Biochemist: The target is bacterial 3,4-dihydroxy-2-butanone 4-phosphate synthase, an enzyme of riboflavin biosynthesis, and the binder is an 81-residue minibinder.

Target sequence: MFDRIEDALEDLRQGRIVIVCDNEDRENEGDFVCLAELSSPEVINFMAKEGRGLICVPITKKLAEKLRLDPMIENNTDSHGTAFTVSIDHVETTTGISAFERSLTIRKMLDKKATGGDFKRPGHVFPLIANNGGVVERAGHTEAAVDLARLCGSPPAGVICEIMNEDGTMARVPDLKKLANKFDMRMITIADLIQYSLKHDSLVQKR

Starting binder sequence: MSYAEKYGLEKYADEYVELYYRALNYFSRHKLSKEFIRQFILKQDKYSARMMLDALLVVFKRRGGGYEDLVELAEELLAAI

Modelled complex:
């Protein structure tokens, strides 16, 4: 059974990680998600260790433009291509790879005075550009993370990591439930987030 | 000198080396090809491309058999930039 969106939002506001599952007819995958604003070194380290996937930072198109983060290539001969940018490290980092320095890079993206010149390219943080219409328009983890951050009252950016099993296979719902129980994490679906957004999200209600 | 030795970060050396390989797999939707690698690298500036290719070469050489074409591709791209 999946958790209520409201409970996941409360956990996210506390700086906790939640598991977000997409639809079976899309990628049928689960990602760890946290708010970019609250992406502590401990959270980043946990995601790297337990998720084993690439750590990405979903952001709005507006933030991508502010930081001059252009899409790298269009990988969408089908409808499911992810809009990724060049990877970045903040100029204050050394190697940029540690959980401490990836956390610093992510949090510096949210600085109101941040500019594209504050970041080295390439780096070890991988921005993804979310569809402006959110999960209602594109039901992906990229959009889910941005929508969840906005619904929490946080800057609309998240941190996601694909969840893989130790053997390199992608974790599925039974695996994800075990992980959620082990770490006392909320687990929600993008389908439920869409329904929640249709009822509660002022962005959607302004249609 | 390895990247980790230069910056004193030995415990992160393997993660750094594997990072761009994992990124390529992620962005190719786990359907990595030589053409995807070529297109991805050629859109980078010269400095970024070299850093990425250096890391990818380490991965491809560590993997050994079955990766010879990817080593050749990475070396070709390094010579072209």
């Amino acid at each position: 059974m999946f958790d209520r969106i409201e409970d996941a939002l409360e956990d996210l506001r506390q700086g906790r990680i939640v598991i977000v599952c997409d639809n079976e007819d899309r990628e049928n995958e689960g990602d760890f998600v946290c708010l970019a604003e609250l992406s502590s070194p401990e959270v980043i380290n946990f995601m790297a260790k337990e998720g084993r996937g690439l750590i990405c930072v979903p952001i709005t198109k507006k933030l991508a433009e502010k930081l001059r983060l252009d899409p790298m290539i269009e990988n969408n001969t089908d409808s499911h291509g992810t809009a990724f940018t060049v990877s970045i490290d903040h100029v204050e980092t050394t190697t940029g790879i540690s959980a401490f320095e990836r956390s610093l890079t992510i949090r510096k993206m949210l600085d109101k005075k941040a500019t594209g010149g504050d970041f080295k390219r390439p780096g070890h943080v991988f921005p993804l550009i979310a569809n402006n219409g959110g999960v209602v328009e594109r039901a992906g983890h990229t959009e889910a993370a941005v929508d969840l951050a906005r619904l929490c009252g946080s800057p609309p950016a998240g941190v996601i990591c694909e969840i893989m099993n130790e053997d390199g296979t992608m974790a599925r719902v039974p695996d994800l439930k075990k992980l959620a129980n082990k770490f006392d994490m909320r687990m929600i679906t993008i389908a439920d987030l869409i329904q929640y957004s249709l009822k509660h999200d002022s962005l959607v209600q302004k249609r | 000198m390895s990247y980790a030795e230069k910056y004193g970060l030995e415990k992160y050396a393997d993660e750094y080396v594997e990072l761009y390989y994992r990124a390529l797999n992620y962005f190719s939707r786990h359907k990595l090809s030589k053409e995807f690698i070529r297109q991805f690298i050629l859109k980078q500036d010269k400095y970024s491309a070299r850093m990425m290719l250096d890391a990818l070469l380490v991965v491809f050489k560590r993997r050994g058999g079955g990766y010879e074409d990817l080593v050749e591709l990475a070396e070709e791209l390094l010579a072209a930039i």

What is the site like?

Structural biologist: It is mostly loops, with some strand and helix. The target offers nonpolar side chains such as Leu54, Met72, Phe84, Ile97 and Phe126, alongside polar ones such as His124 and Glu162. Every structure and outcome we discuss is computed, not measured.

Biochemist: The starting binder is our parent sequence until a design improves on it. What does F36Q/A49D do?

Structural biologist: Phe36, in the binder's third helix, rests against target Ile73, while Ala49, in the fourth, has no steady target contact. Predicted binding is reduced, and the design cannot be placed reliably. Either edit could be responsible.

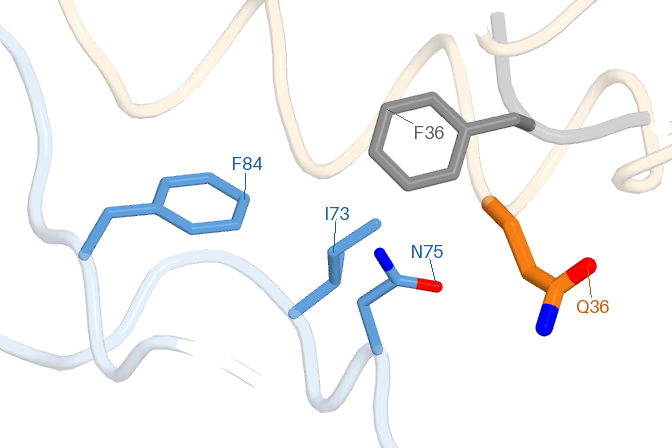
F36Q overlaid on the parent's pose near target Ile73, Asn75 and Phe84, with the old side chain gray, the new one orange and target residues blue. The close-ups each come from a single predicted structure, whose polar contacts are dashed; the description keeps to bonds found in a majority of the models.

Biochemist: What about H30R?

Structural biologist: His30, in the loop after the binder's second helix, hydrogen-bonds to target Glu162. The edit is predicted to impair binding, and the pose becomes uncertain. Arginine suits a carboxylate in principle, but its longer reach may not fit these surroundings.

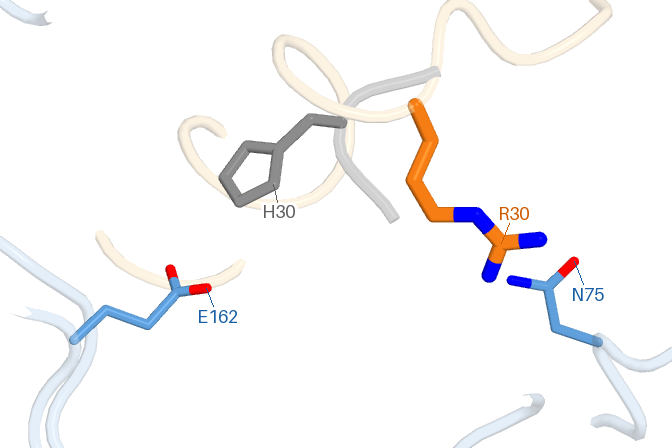
H30R overlaid on the parent's pose, with target Asn75 and Glu162.

Biochemist: And Y12S/S48T?

Structural biologist: The binder's loop residue Tyr12 lies against target Ile97 and Ser98. Its Ser48, in the fourth helix, touches target Pro122 and hydrogen-bonds to the backbone of target Arg121. This is a predicted loss, with no dependable pose. Removing the ring or branching the serine could each disturb those contacts.

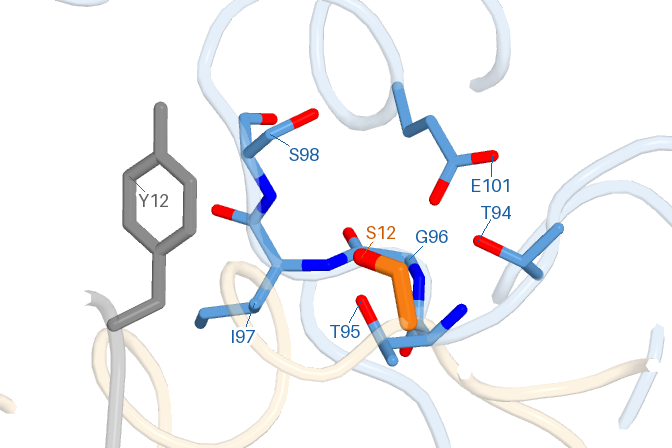
Y12S overlaid on the parent's pose near target Thr95, Ile97 and Ser98.

Biochemist: How does A23V/Y26F/F36Q fare?

Structural biologist: In the binder's second helix, Ala23 meets target Leu54 and Phe126, and Tyr26 meets target Leu54, Cys56, Leu128 and Glu162. Phe36 touches target Ile73. Predicted binding is improved, so this becomes the parent sequence.

All three positions keep their partners, and Phe26 adds target Phe84. The pose shifts: binder Tyr16 and Leu19 reach target Ile97, and binder Arg22 hydrogen-bonds to the backbone of target Ala48. Meanwhile binder Tyr12 leaves target Ile97, and binder Tyr20 loses target Phe126 and its hydrogen bond to Gly123. A fuller side chain at 23 and a ring without a hydroxyl at 26 may suit this nonpolar patch, though no edit can be credited alone.

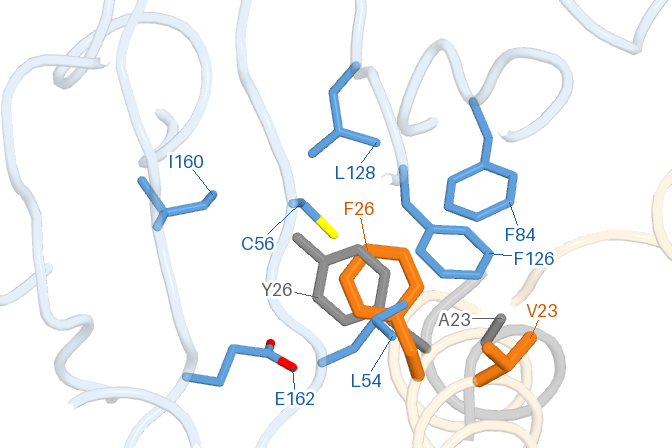
Y26F and A23V among target Leu54, Cys56, Phe84, Phe126, Leu128 and Glu162.

Biochemist: From that parent, what happens with L19K/R22M?

Structural biologist: Both sit in the second helix. Leu19 contacts target Ile97, His124 and Phe126. Arg22 lies along target residues 52 to 54 and hydrogen-bonds to the backbone of target Ala48, Arg52 and Gly53. The predicted loss is large, and no clear pose emerges. Lysine probably brings charge into a greasy spot, while methionine cannot replace arginine's hydrogen bonds.

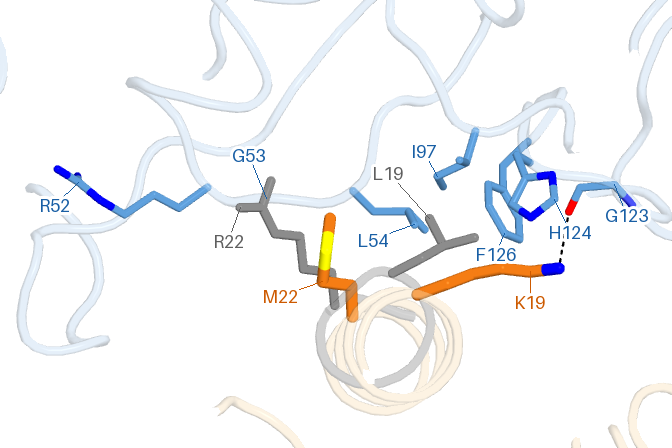
R22M and L19K near target Arg52, Gly53, Leu54, Ile97, His124 and Phe126.

Biochemist: What of Y16E/R29V, in the same helix?

Structural biologist: Tyr16 leans on target Ile97. Arg29 forms salt bridges with target Glu29 and Glu162 and touches Met170. The design is expected to be a much weaker binder, with its placement unresolved. Valine cannot pair with acids, and glutamate is a poor partner for isoleucine, so both may contribute.

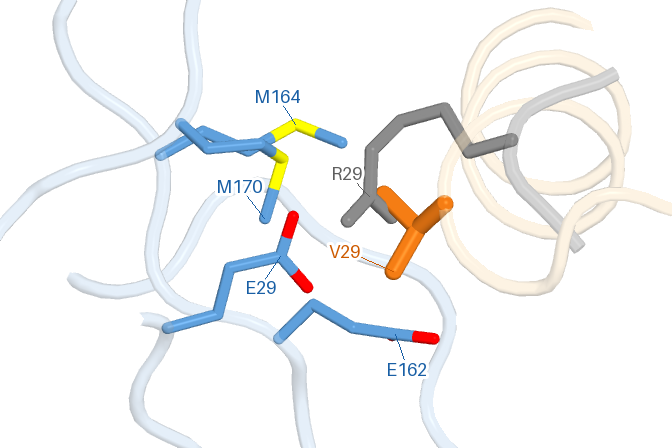
R29V beside target Glu29, Glu162, Met164 and Met170.

Biochemist: How does H30R behave in this parent sequence?

Structural biologist: Here His30 hydrogen-bonds to target Glu27 and Glu162, also lying against the latter. The edit is predicted to be strongly deleterious, leaving no trustworthy pose. With these neighbours, arginine may be unable to reproduce the compact ring's geometry.

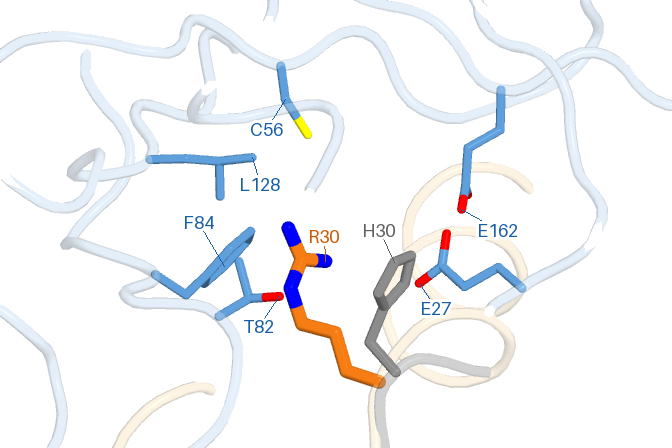
H30R overlaid on the parent's pose near target Glu27, Thr82, Phe84 and Glu162.

Biochemist: And Y20S/H30K/Q36L?

Structural biologist: Tyr20, in the second helix, only grazes target Gly123 and His124. His30 bonds to those glutamates, and Gln36 touches target Ile73. Predicted binding is sharply reduced, and the pose is uncertain. Losing the histidine's hydrogen bonds may matter, but the edits cannot be separated.

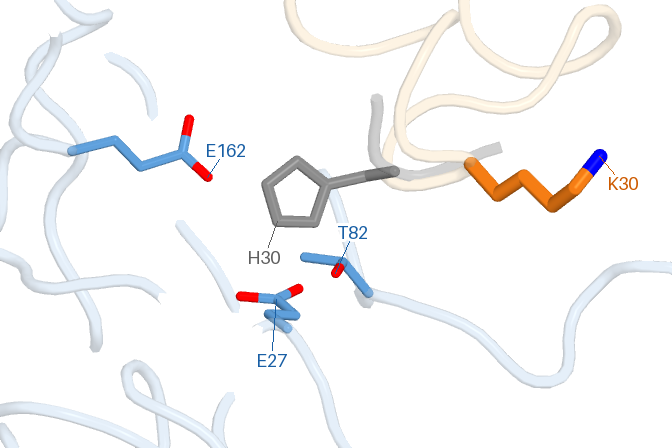
H30K overlaid on the parent's pose, with target Glu27, Thr82 and Glu162.

Biochemist: What does H30R/L32F give?

Structural biologist: His30 again starts out bonded to target Glu27 and Glu162, while Leu32, in the same binder loop, just brushes target Met72. The pair brings a predicted gain and is carried forward.

Arg30 makes a salt bridge with target Glu162 and a hydrogen bond to Thr82, and Phe32 settles against target Met72 and Phe84. Since H30R alone is unfavourable in the same parent, Phe32 seems to make the difference, perhaps by anchoring the loop where arginine can be useful.

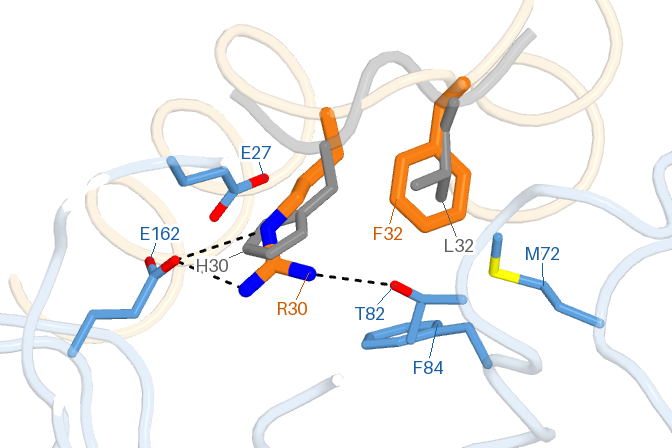
H30R and L32F with target Glu27, Met72, Thr82, Phe84 and Glu162.

Biochemist: Building on that, what about F27Y/K31E/F40N?

Structural biologist: Phe27, in the second helix, and Phe40, in the third, both contact target Met72 and Phe84, and Phe40 also meets target Phe126. The loop residue Lys31 has no steady partner. These edits are predicted to impair binding severely, and the design finds no reliable position. Adding a hydroxyl and trading a ring for an amide probably weakens this nonpolar cluster.

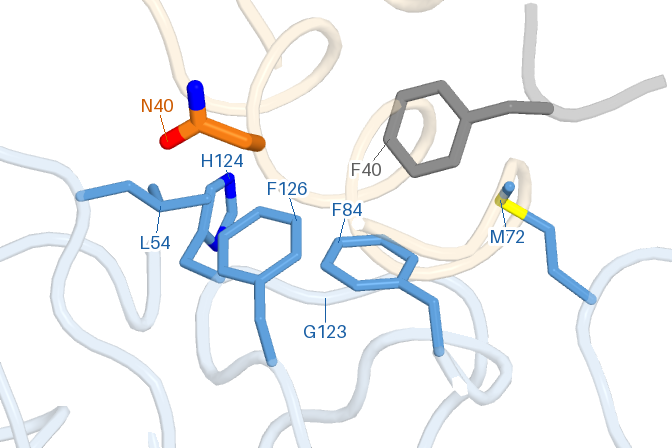
F40N overlaid on the parent's pose near target Leu54, Met72, Phe84 and Phe126.

Biochemist: And F27M/F32Y/Q36E?

Structural biologist: Phe27 and Phe32 share target Met72 and Phe84, and Gln36 sits against target Ile73. A large loss is predicted, with the pose in doubt. The design removes one ring, makes another more polar and adds a charge near nonpolar groups, any of which could be costly.

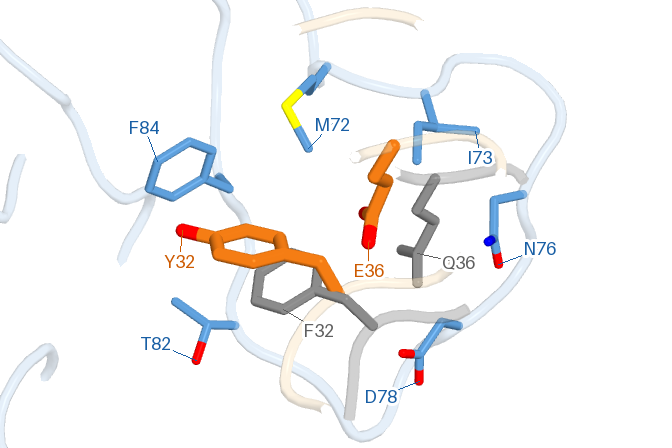
F32Y and Q36E overlaid on the parent's pose near target Met72, Ile73, Asp78 and Phe84.

Biochemist: What does A49D do by itself?

Structural biologist: Ala49 still has no steady contact with the target. Predicted binding is greatly reduced, and no convincing pose remains. The contacts don't explain this, though aspartate might destabilize the binder's fourth helix.

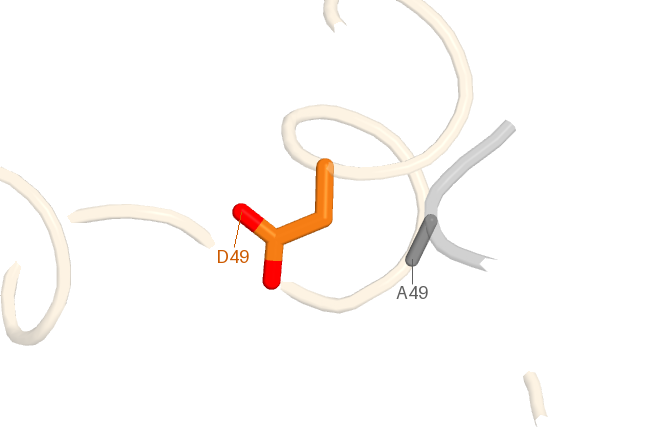
A49D, with no target residue close enough to be drawn.

Biochemist: How about L19F/E35K/Q44L?

Structural biologist: Leu19 contacts target Ile97, His124 and Phe126. Glu35, in the third helix, has no steady partner, and Gln44, in the following loop, rests on target Pro122. This design is expected to be a far weaker binder.

Phe19 keeps leucine's partners and adds target Leu54, but binder Arg22 loses that residue. Leu44 only skims target Pro122, Lys35 remains unengaged, and binder Gln39 gains a hydrogen bond to target Glu74. The ring may crowd Arg22, although the other edits could matter too. New contacts need not mean a better fit.

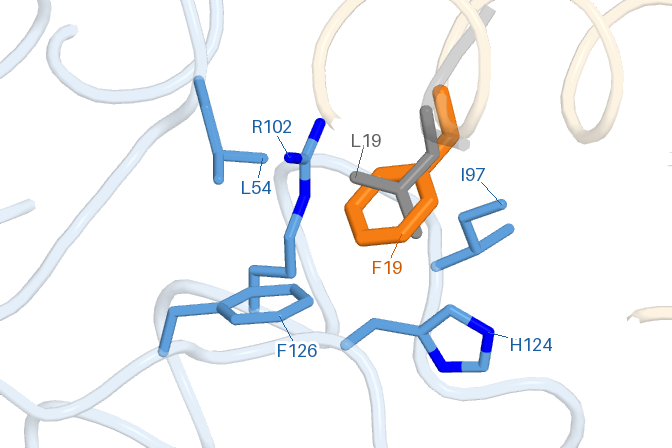
L19F among target Leu54, Ile97, Arg102, His124 and Phe126.

Biochemist: And K43N?

Structural biologist: Lys43, in the third helix, makes only glancing contact with target Pro122. The edit is predicted to be beneficial and joins the parent sequence. Asn43 lightly touches target Val86 and Pro122, which explains little. A shorter, neutral side chain may simply sit more easily beside these nonpolar residues.

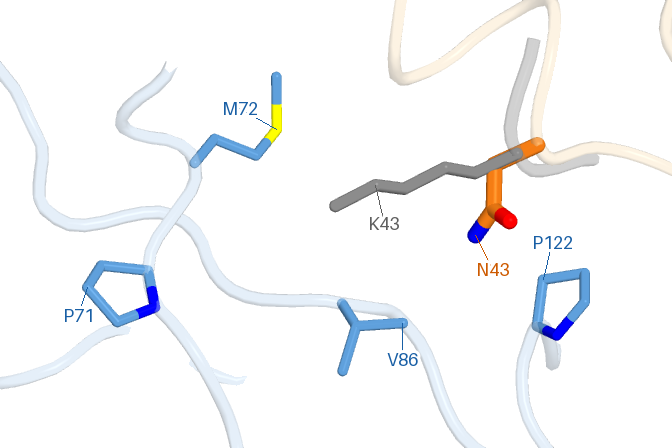
K43N near target Pro71, Met72, Val86 and Pro122.

Biochemist: What follows from F32M?

Structural biologist: Phe32 lies against target Met72 and Phe84. Predicted binding is much reduced, and the binder's position becomes unclear. Methionine is nonpolar but flexible, and leucine made little contact here earlier, so a flat, rigid ring probably matters.

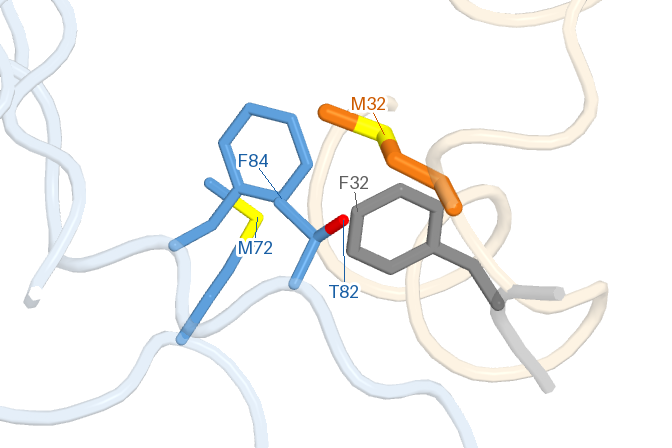
F32M beside target Met72, Thr82 and Phe84.

Biochemist: And V23I?

Structural biologist: Val23 nestles against target Leu54 and Phe126. The result is a large predicted loss, without a dependable pose. Alanine and valine are both accommodated here, so isoleucine's extra carbon may overfill the space.

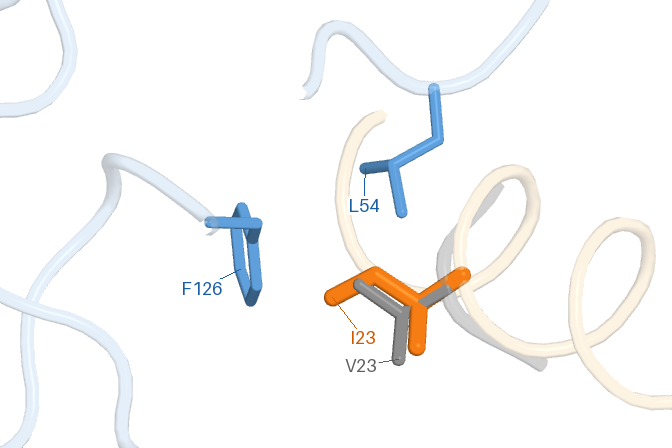
V23I next to target Leu54 and Phe126.

Biochemist: What about F27L/Q39Y/F40R?

Structural biologist: Phe27 and Phe40 cover target Met72 and Phe84, with Phe40 extending to target Phe126. Gln39, in the third helix, has no steady contact. The combination is predicted to be highly deleterious, and its placement is unreliable. Losing both rings and putting a charge in the cluster is a plausible cause, though Tyr39 may contribute.

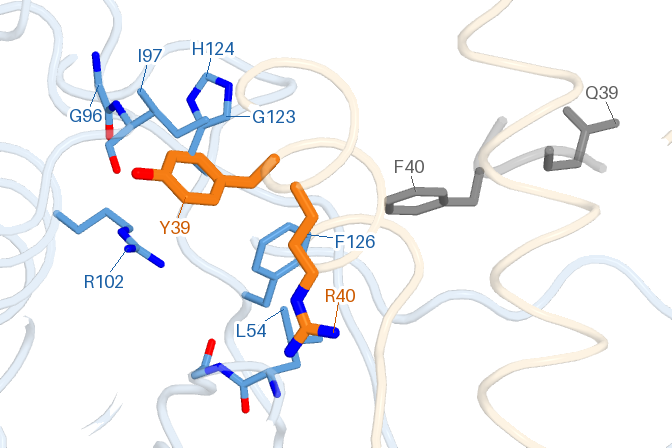
F40R and Q39Y overlaid on the parent's pose near target Leu54, Ile97, His124 and Phe126.

Biochemist: What does R30H do?

Structural biologist: Arg30 forms a salt bridge with target Glu162. Restoring histidine is predicted to impair binding greatly. His30 hydrogen-bonds to that glutamate, and binder Tyr16 and Phe26 gain target His124 and Glu162, respectively. However, binder Phe32, Gln36 and Phe40 lose target Phe84, Met72 and Phe126, in that order. With Phe32 and Asn43 present, arginine appears to support the neighbouring nonpolar contacts as well as pairing charges.

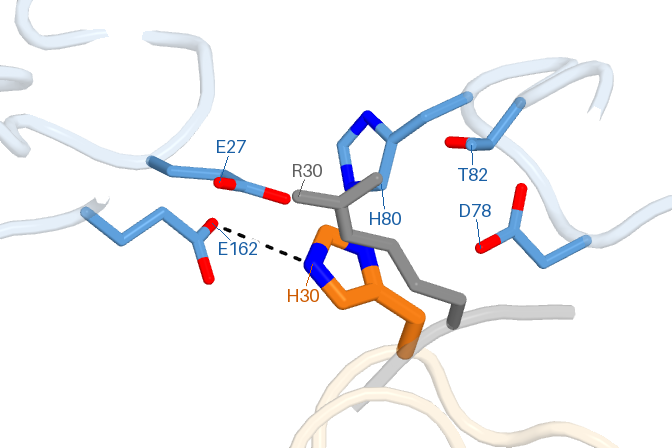
R30H near target Glu27, Asp78, His80, Thr82 and Glu162.

Biochemist: Which design is best overall?

Structural biologist: The one carrying A23V/Y26F/H30R/L32F/F36Q/K43N. It is expected to be a much stronger binder than the start, and its interface is predicted with confidence.

Final binder sequence: MSYAEKYGLEKYADEYVELYYRVLNFFSRRKFSKEQIRQFILNQDKYSARMMLDALLVVFKRRGGGYEDLVELAEELLAAI

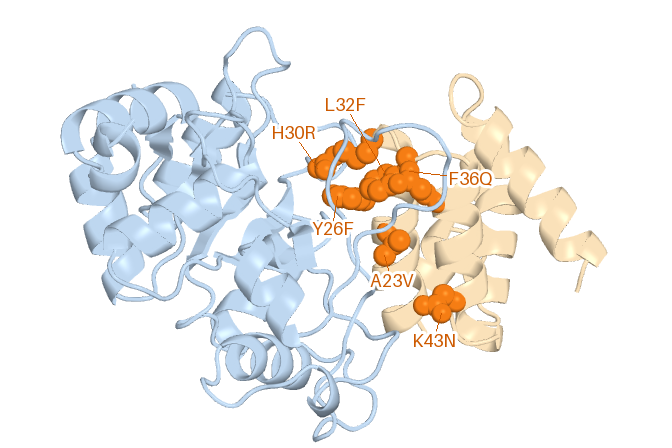
The final complex, with the target pale blue, the binder pale orange and side chains that differ from the start as orange spheres.

Biochemist: So what does this target want from a binder?

Structural biologist: The predictions favor a closely fitted nonpolar centre. Binder Leu19, Val23 and Phe26 cover the target surface formed by Ile97, Phe126, Leu54 and Cys56, while binder Phe27, Phe32 and Phe40 gather on target Met72 and Phe84. Around these, binder Arg22 donates hydrogen bonds to the target backbone, binder Arg29 and Arg30 pair with target Glu162, and binder Gln36 bonds to the backbone of target Met72. Arginine at 30 is favored only in designs with phenylalanine at 32, and asparagine is preferred to lysine at 43.

The clearest things to avoid, by these predictions, are isoleucine at 23, methionine at 32, aspartate at 49 and a return to histidine at 30 in the final design. Less certainly, because the edits come in groups, they also argue against replacing Leu19, Arg22 or Arg29, and against putting polar or charged groups into the phenylalanine cluster.